Client: The target is a PilZ domain-containing protein from Succinivibrionaceae: MSGNKERRTFIRVELPIECRVILKGSVYDAKCLDLSATGMSLLLKNGSLAVGDSIQVISDDADDMPHIDAQAKVVRVIDPRSCKYGIKFEE

The starting binder is a nanobody: QVQLQESGGGLVQAGGSLRLSCAASGNPFNIVAMGWYRQAPGKEREFVAGIIFRSSNDADSVKGRFTISRDNAKNTVYLQMNSLKPEDTAVYYCAAQRLGYEPFYWGQGTQVTVSS

Predicted structure:
């Protein structure tokens, strides 16, 4: 039960970084396009994903940047022609 | 588990500047987003600025006047507020989010009052 019903604006930034998506043991190259604490929009360079897929997302960061290594679920196909997806991180 | 400690609020004349700080402590692992919200009396809490890694976003009402920055080694976020206006008067709250965790951690807030 949440006591906070105020309008929320989630912090979301454009942060183009290279990442890898792992789905059922297969590895796909991808780019993060934007990022929030709870999710990411990503562009898959080959292959495809479907809503409901469970994936692992791993970023290789430049120096001084935190590394992302997180479990996520595909929650939206943003553009199927360009292989853009919305994913939600799992805790 | 995560405690957020704000500082730097106070009373300032219109046109002046203030710098807010917020340090995260306790268990700050995987704090990926930090930012600032504000709430004026009788109004809903609103987003001011947020930062993830080296990228930030800010509200239109403060663009060009406020700058958010972050010192990752200190788990500290800053808000430089310039060209302050009476309508910036509010309680400013530090907020943080852990990767994959939807609820926000909140500070207790610091009052900023801008007199005309």
């Amino acid at each position: 039960m949440s006591g906070n019903k105020e309008r929320r604006t989630f912090i979301r930034v454009e942060l183009p970084i290279e990442c890898r998506v792992i789905l059922k043991g297969s590895v796909y190259d991808a780019k993060c396009l934007d990022l929030s604490a709870t999710g990411m929009s990503l562009l898959l360079k080959n292959g495809s994903l479907a809503v409901g897929d469970s994936i692992q997302v791993i970023s290789d960061d430049a120096d001084d940047m935190p590394h992302i290594d997180a479990q996520a679920k595909v929650v939206r196909v943003i553009d199927p022609r360009s292989c853009k997806y919305g994913i939600k991180f799992e805790e | 588990q995560v405690q957020l400690q704000e500082s730097g609020g106070g009373l300032v004349q219109a046109g002046g500047s203030l710098r807010l700080s917020c340090a995260a402590s306790g268990n700050p692992f995987n704090i990926v987003a930090m930012g600032w919200y504000r709430q004026a009396p009788g109004k809903e809490r609103e987003f001011v600025a947020g930062i993830i890694f080296r990228s930030s976003n800010d509200a239109d009402s403060v663009k060009g006047r406020f700058t958010i920055s972050r010192d990752n080694a200190k788990n500290t976020v800053y808000l430089q507020m310039n060209s302050l206006k009476p309508e910036d008067t509010a309680v400013y709250y530090c907020a943080a989010q852990r990767l994959g965790y939807e609820p926000f951690y909140w500070g207790q807030g610091t009052q900023v009052t801008v007199s005309s």

Consultant: Every structure and binding change here is a computed prediction, not a measurement.

Client: Numbering straight along each chain, the first step is Arg54Gly + Ser55Leu in the binder's CDR2. What happens?

Consultant: The modelled interface improves, and both swaps carry forward. Ser55 touches the target's Val13 and hydrogen-bonds to its Glu14 backbone. Leu55 gives up that bond but lies against both Val13 and Pro66, while Gly54 loses the arginine's contact with target Met65. Leucine plausibly suits this nonpolar patch, though glycine's flexibility may also help the loop settle.

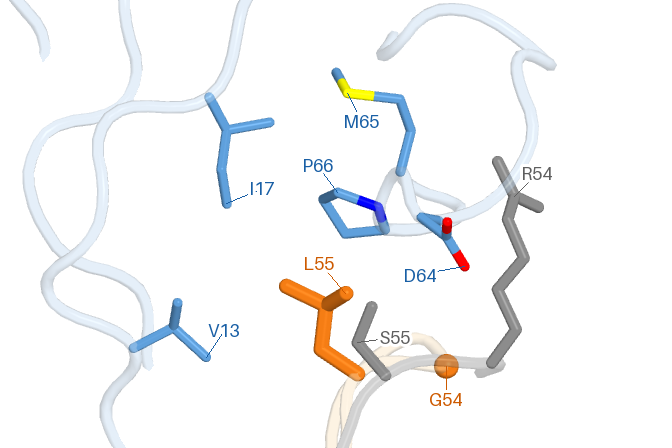
Ser55Leu + Arg54Gly, with the old binder laid onto the new pose, old side chains in gray, new ones in orange, and target Val13, Met65 and Pro66 in blue. Dashes in these pictures mark polar contacts in a single prediction; the discussion ignores those that don't recur across predictions.

Client: What about Asn57Phe + Gly100Thr?

Consultant: That ranks far worse than the best design so far. In CDR2, Phe57 reaches target Val13, where asparagine only grazes Phe10 and Arg12. In CDR3, Thr100 keeps the backbone bond to target Ala37 and adds Phe89 and Glu90. However, the binder's Leu55 loses target Val13 and its Leu99 loses target Ala70, so the added bulk may displace useful neighbours.

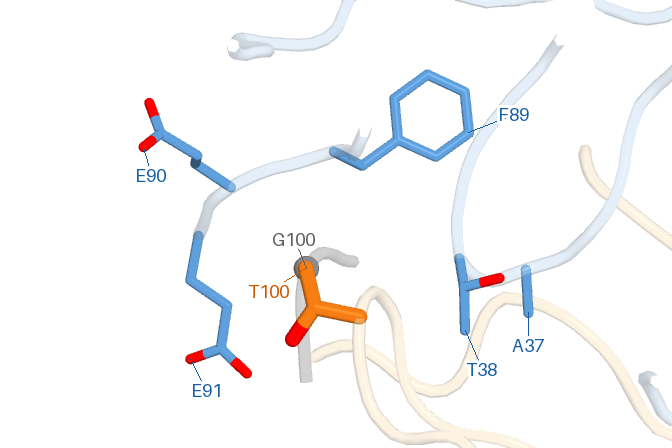
Gly100Thr beside target Ala37, Phe89 and Glu90.

Client: How does Ala33Val + Phe53Tyr fare?

Consultant: It is predicted to weaken binding. Val33 in CDR1 meets target Phe10 and Ala37, where alanine has no steady partner. Tyr53 in CDR2 retains target Leu35 and Ile68 and bonds to the Ser36 backbone, but loses Phe89 and the backbone bond with His67. The hydroxyl may pull the ring out of a mostly nonpolar site.

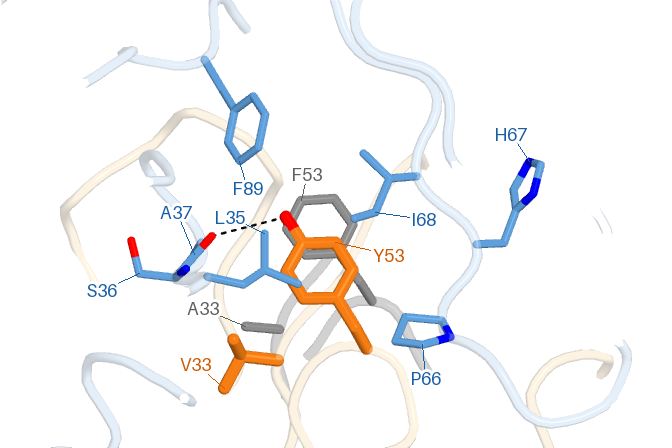
Phe53Tyr + Ala33Val among target Leu35, Ser36, Ala37 and Ile68.

Client: And Ile52Phe + Tyr101Ile?

Consultant: The design ranks worse. Ile52 in CDR2 rests on target Ile11, Val13 and Ser36, and phenylalanine extends this to Phe10, Arg12 and Leu35. Yet the binder's Phe53 loses target Ile68, and Ile101 in CDR3 only skims the target Glu91 that tyrosine leans on. The new ring may crowd its neighbour, although either swap could be responsible.

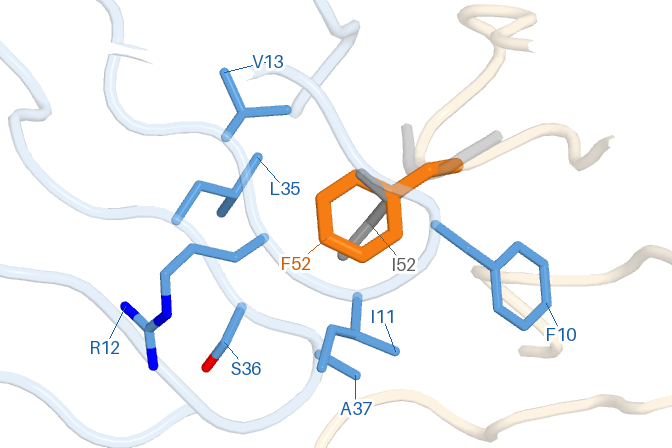
Ile52Phe with target Phe10 through Val13, Leu35 and Ser36.

Client: What does Ile52Arg + Leu55Ser do?

Consultant: It ranks far worse, and the binder cannot be placed reliably, so there are no new contacts to read. Arginine brings a charge to where isoleucine meets target Ile11 and Val13, and serine removes the leucine that covers target Val13 and Pro66. Both plausibly work against a hydrophobic surface.

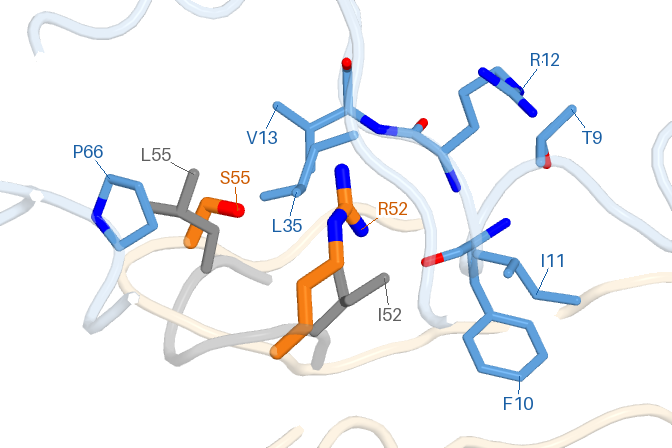
Ile52Arg + Leu55Ser laid onto the earlier design's pose, near target Ile11, Val13 and Pro66.

Client: What comes of Val32Ala + Phe104Asn?

Consultant: The modelled interface deteriorates sharply. Binder position 32, in CDR1, touches target Ala37 with either side chain. In CDR3, Phe104 lies against target Phe10 and Ile11, whereas Asn104 hydrogen-bonds to Thr9 instead. The likely lesson is that these polar bonds do not repay the lost hydrophobic contact, though the smaller Ala32 may cost something too.

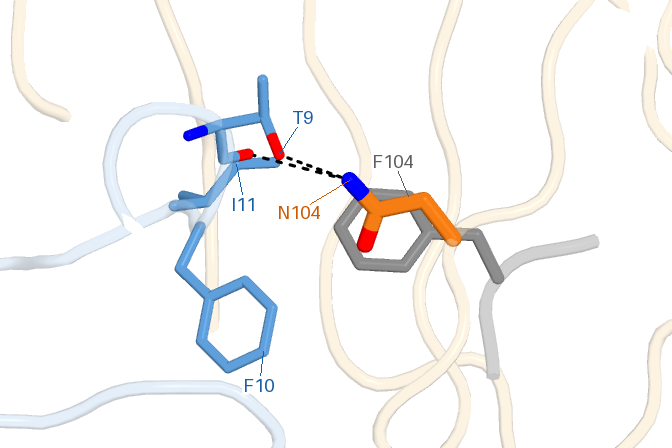
Phe104Asn next to target Thr9, Phe10 and Ile11.

Client: How about Phe53Trp + Gly100Glu?

Consultant: This pair ranks far worse, with no trustworthy bound arrangement. Phe53 fits among target Leu35, Ile68 and Phe89, where tryptophan may be too large. Gly100 comes close enough to bond with the target's Ala37 backbone, which may leave little room for a charged side chain. Both explanations are inferences from the old contacts.

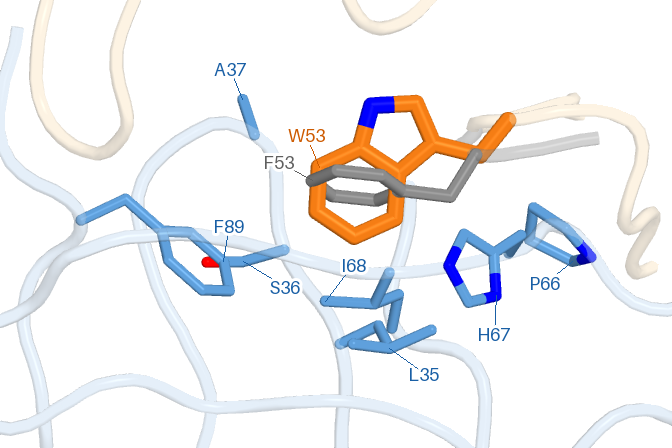
Phe53Trp with target Leu35, His67, Ile68 and Phe89.

Client: And Leu99Ile + Glu102Asp, both in CDR3?

Consultant: Predicted binding is essentially unchanged, so the best design so far stays. Ile99 keeps target Phe89 but loses Ala70, and binder residue 102 only brushes target Thr38 as either acid. Both sites appear to tolerate these conservative swaps.

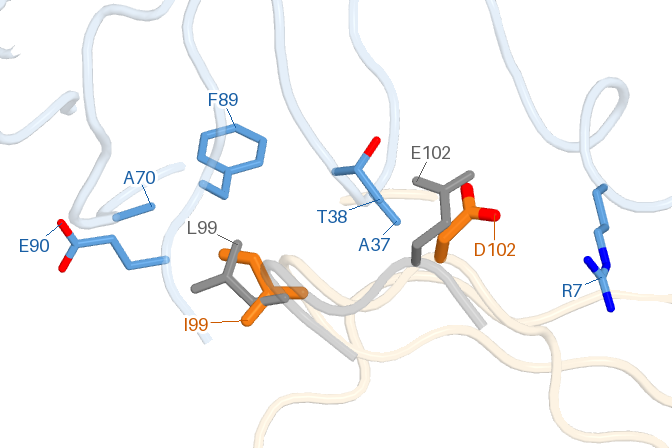
Leu99Ile + Glu102Asp near target Thr38, Ala70 and Phe89.

Client: What is the result of Phe53Met + Glu102Pro?

Consultant: The variant is predicted to bind more weakly. Met53 still reaches target Leu35, Ile68 and Phe89, and Pro102 meets target Thr38 more fully than glutamate does. The binder shifts, with its Leu55 moving from target Pro66 to His67. Flexible methionine may fill the site less well than a ring, or proline may strain CDR3; the contacts do not settle it.

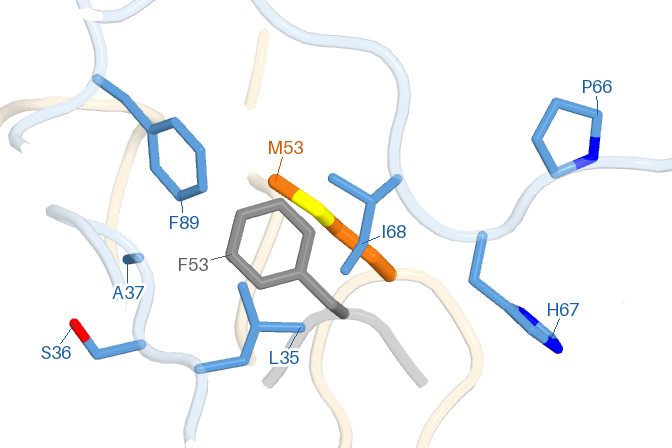
Phe53Met among target Leu35, His67, Ile68 and Phe89.

Client: What about the CDR3 pair Gln97Glu + Tyr101Ser?

Consultant: It ranks worse. Glu97 keeps glutamine's contact with target Ala37 and adds a hydrogen bond to the Ile11 backbone, while Ser101 largely lets go of target Glu91. Partly burying a charge at binder position 97 could cost more than the new bond returns, but this step does not separate the swaps.

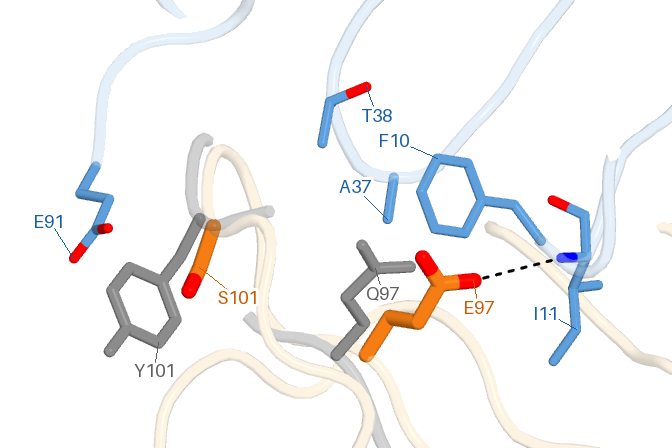
Gln97Glu + Tyr101Ser with target Ile11, Ala37 and Glu91.

Client: How does Ile52Leu + Phe104Ile turn out?

Consultant: It is predicted to strengthen binding and becomes the best design so far. Leu52 keeps target Ile11, Val13 and Ser36 and adds Arg12, Leu35 and Ala37. Ile104 stays on target Phe10 while exchanging Ile11 for Glu6. Leucine branches farther from the backbone than isoleucine, which may let it cover this surface without disturbing the binder's Phe53 as phenylalanine seems to. Position 104 remains hydrophobic and may share the credit.

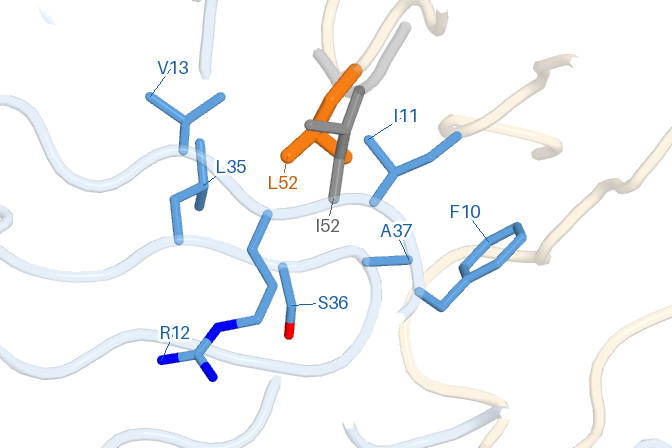
Ile52Leu beside target Ile11, Arg12, Val13, Leu35, Ser36 and Ala37.

Client: From there, what does Leu52Ile + Phe53Leu do?

Consultant: Predicted binding becomes much weaker. Back as isoleucine, binder residue 52 loses target Ile11, Arg12 and Ala37. Leu53 holds target Pro66 and Ile68 but gives up Leu35, Phe89 and the backbone bond with His67. Being hydrophobic may not be enough at position 53, although undoing Leu52 probably contributes.

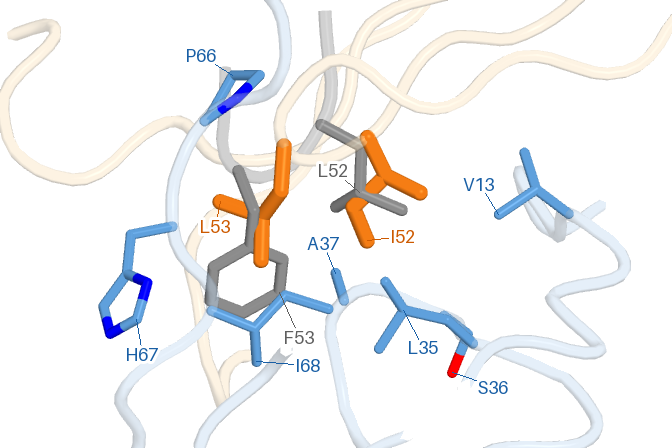
Leu52Ile + Phe53Leu near target Val13, Leu35, Pro66 and Ile68.

Client: And Leu99Ile + Tyr101Ser together?

Consultant: The ranking stays about level, and neither swap is kept. Ile99 again holds target Phe89 without Ala70, and here Ser101 touches target Glu91 as tyrosine does. The ring at binder position 101 seems dispensable, which points toward Glu97 as the problem in the earlier step containing Ser101.

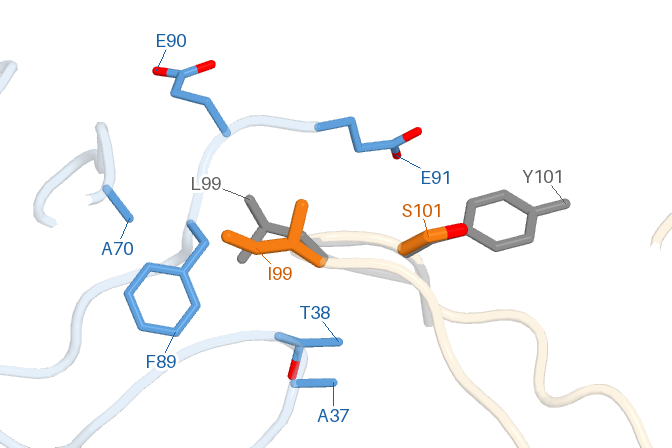
Leu99Ile + Tyr101Ser with target Ala70, Phe89 and Glu91.

Client: What happens with Leu55Pro + Gly100Met?

Consultant: It ranks far worse, and the prediction finds no dependable placement. Leu55 spans target Val13, Asp64, Met65 and Pro66; proline would shorten that reach and constrain CDR2. Methionine adds bulk where Gly100 bonds to the target's Ala37 backbone. Either could disrupt the fit.

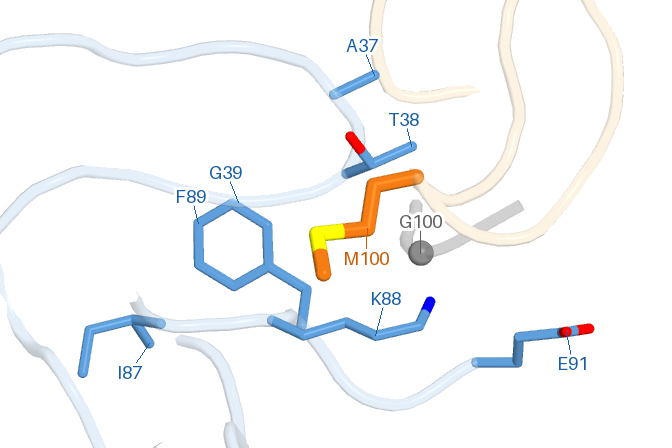
Gly100Met laid onto the earlier design's pose, near target Ala37, Lys88 and Phe89.

Client: How about Phe53His + Gln97Thr?

Consultant: This also ranks far worse, leaving the bound geometry uncertain. Histidine puts a smaller, polar ring where Phe53 meets target Leu35, Pro66, Ile68 and Phe89. Threonine may be too short to replace Gln97 against target Phe10 and Ala37. Without reliable new contacts, these remain chemical inferences.

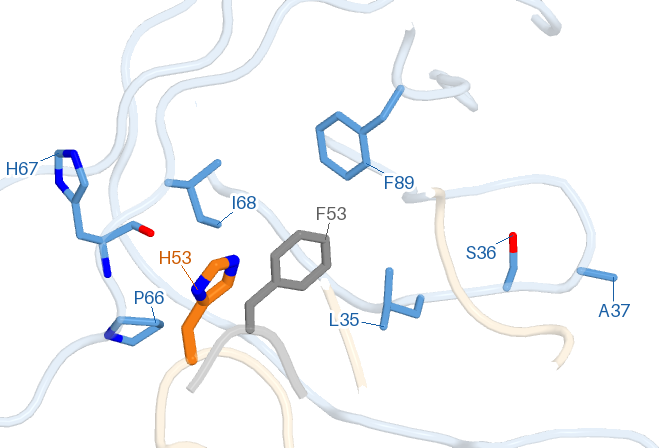
Phe53His among target Leu35, Pro66, Ile68 and Phe89.

Client: What does Leu55Thr + Leu99His give?

Consultant: The modelled interface deteriorates. Thr55 touches target Leu15 in place of Val13 and the stretch from Asp64 to Pro66, and His99 keeps target Phe89 but loses Ala70. The binder's Phe53 also loses target Ile68 and its backbone bond with His67. Making these leucines polar may loosen the hydrophobic cluster around that ring.

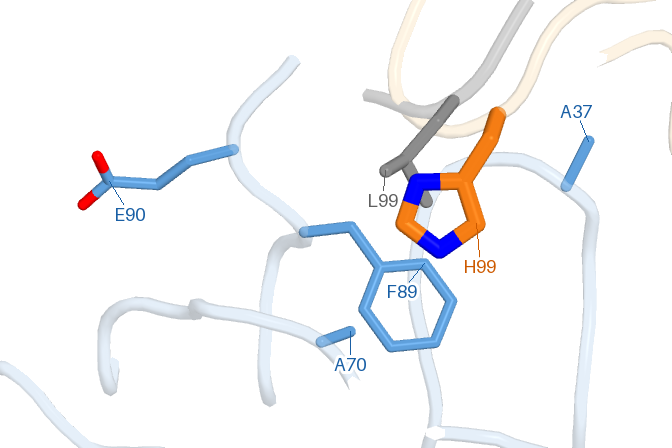
Leu99His beside target Ala70 and Phe89.

Client: And Asn57Leu + Tyr101Ser?

Consultant: This design is predicted to bind more tightly, and both swaps carry forward. Asn57 only grazes target Arg12, whereas Leu57 settles against Val13. Ser101 preserves the contact with target Glu91, though the binder's Leu52 and Glu102 lose target Ala37 and Thr38, respectively. Since Ser101 brings no gain in its other pairings, extra nonpolar cover from Leu57 is the likelier cause, but it is never tested alone.

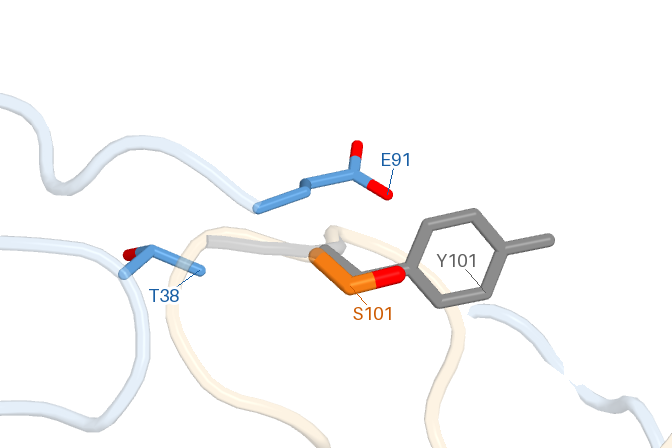
Tyr101Ser next to target Thr38 and Glu91.

Client: What about Phe53Val + Ile104Val?

Consultant: The pair is predicted to weaken binding greatly and is not kept. Val53 retains only target Pro66, losing Leu35, His67, Ile68 and Phe89. Val104 keeps target Phe10 but no longer reaches Glu6. Valine probably leaves much of the ring's space at position 53 empty, and the shorter residue 104 may add to the loss.

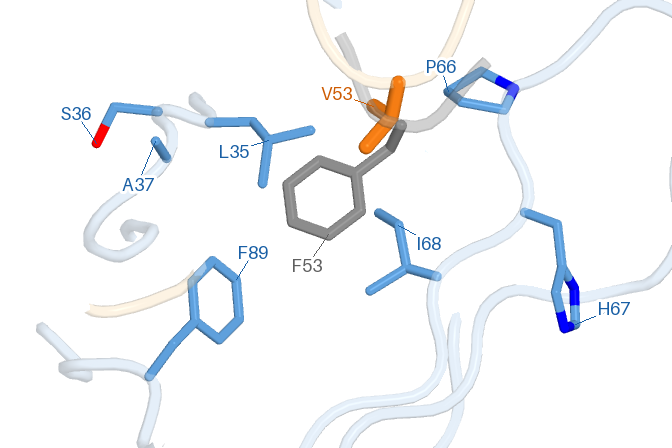
Phe53Val with target Leu35, Pro66, His67, Ile68 and Phe89.

Client: Which design is best overall?

Consultant: The one carrying Ile52Leu + Arg54Gly + Ser55Leu + Asn57Leu + Tyr101Ser + Phe104Ile. It ranks far better than the start, and its interface is predicted with confidence. Its sequence is: QVQLQESGGGLVQAGGSLRLSCAASGNPFNIVAMGWYRQAPGKEREFVAGILFGLSLDADSVKGRFTISRDNAKNTVYLQMNSLKPEDTAVYYCAAQRLGSEPIYWGQGTQVTVSS

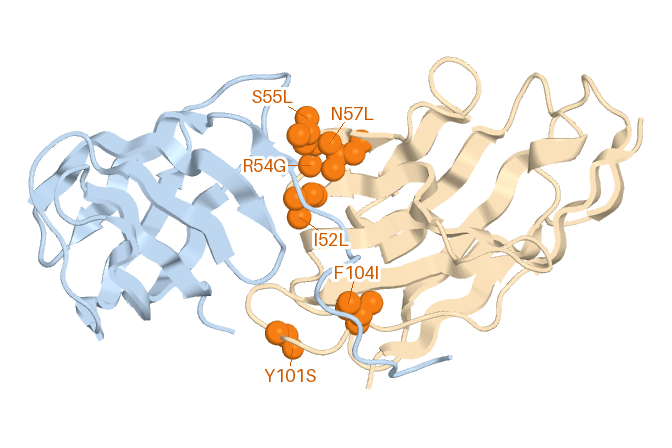
The whole final complex, with the target pale blue, the binder pale orange and the side chains that differ from the start as orange spheres.

Client: So what does this target want from a binder?

Consultant: The predictions favor a hydrophobic CDR2 of closely matched shape. At its centre, Phe53 sits among target Leu35, Pro66, Ile68 and Phe89 and pairs its backbone with His67. Every variant replacing it ranks lower, though each carries a second swap. Around it, leucines at binder positions 52, 55 and 57 converge on target Val13, with glycine at 54.

In CDR3, they favor glutamine at 97 against target Phe10 and Ala37, leucine or isoleucine at 99 against Phe89, glycine at 100 bonding to the Ala37 backbone, and a sizeable nonpolar residue at 104 against Phe10. Serine suffices at 101. In the final model, the binder's Glu102 also forms a salt bridge with target Arg7, and its framework Tyr37 bonds to the target backbone at Thr9 and Ile11.

The predictions disfavor designs that put charged or polar side chains at the hydrophobic positions, a bulky ring at 52, or a larger residue at 100. Extra contacts or hydrogen bonds tend not to pay when they come at the expense of the existing nonpolar fit.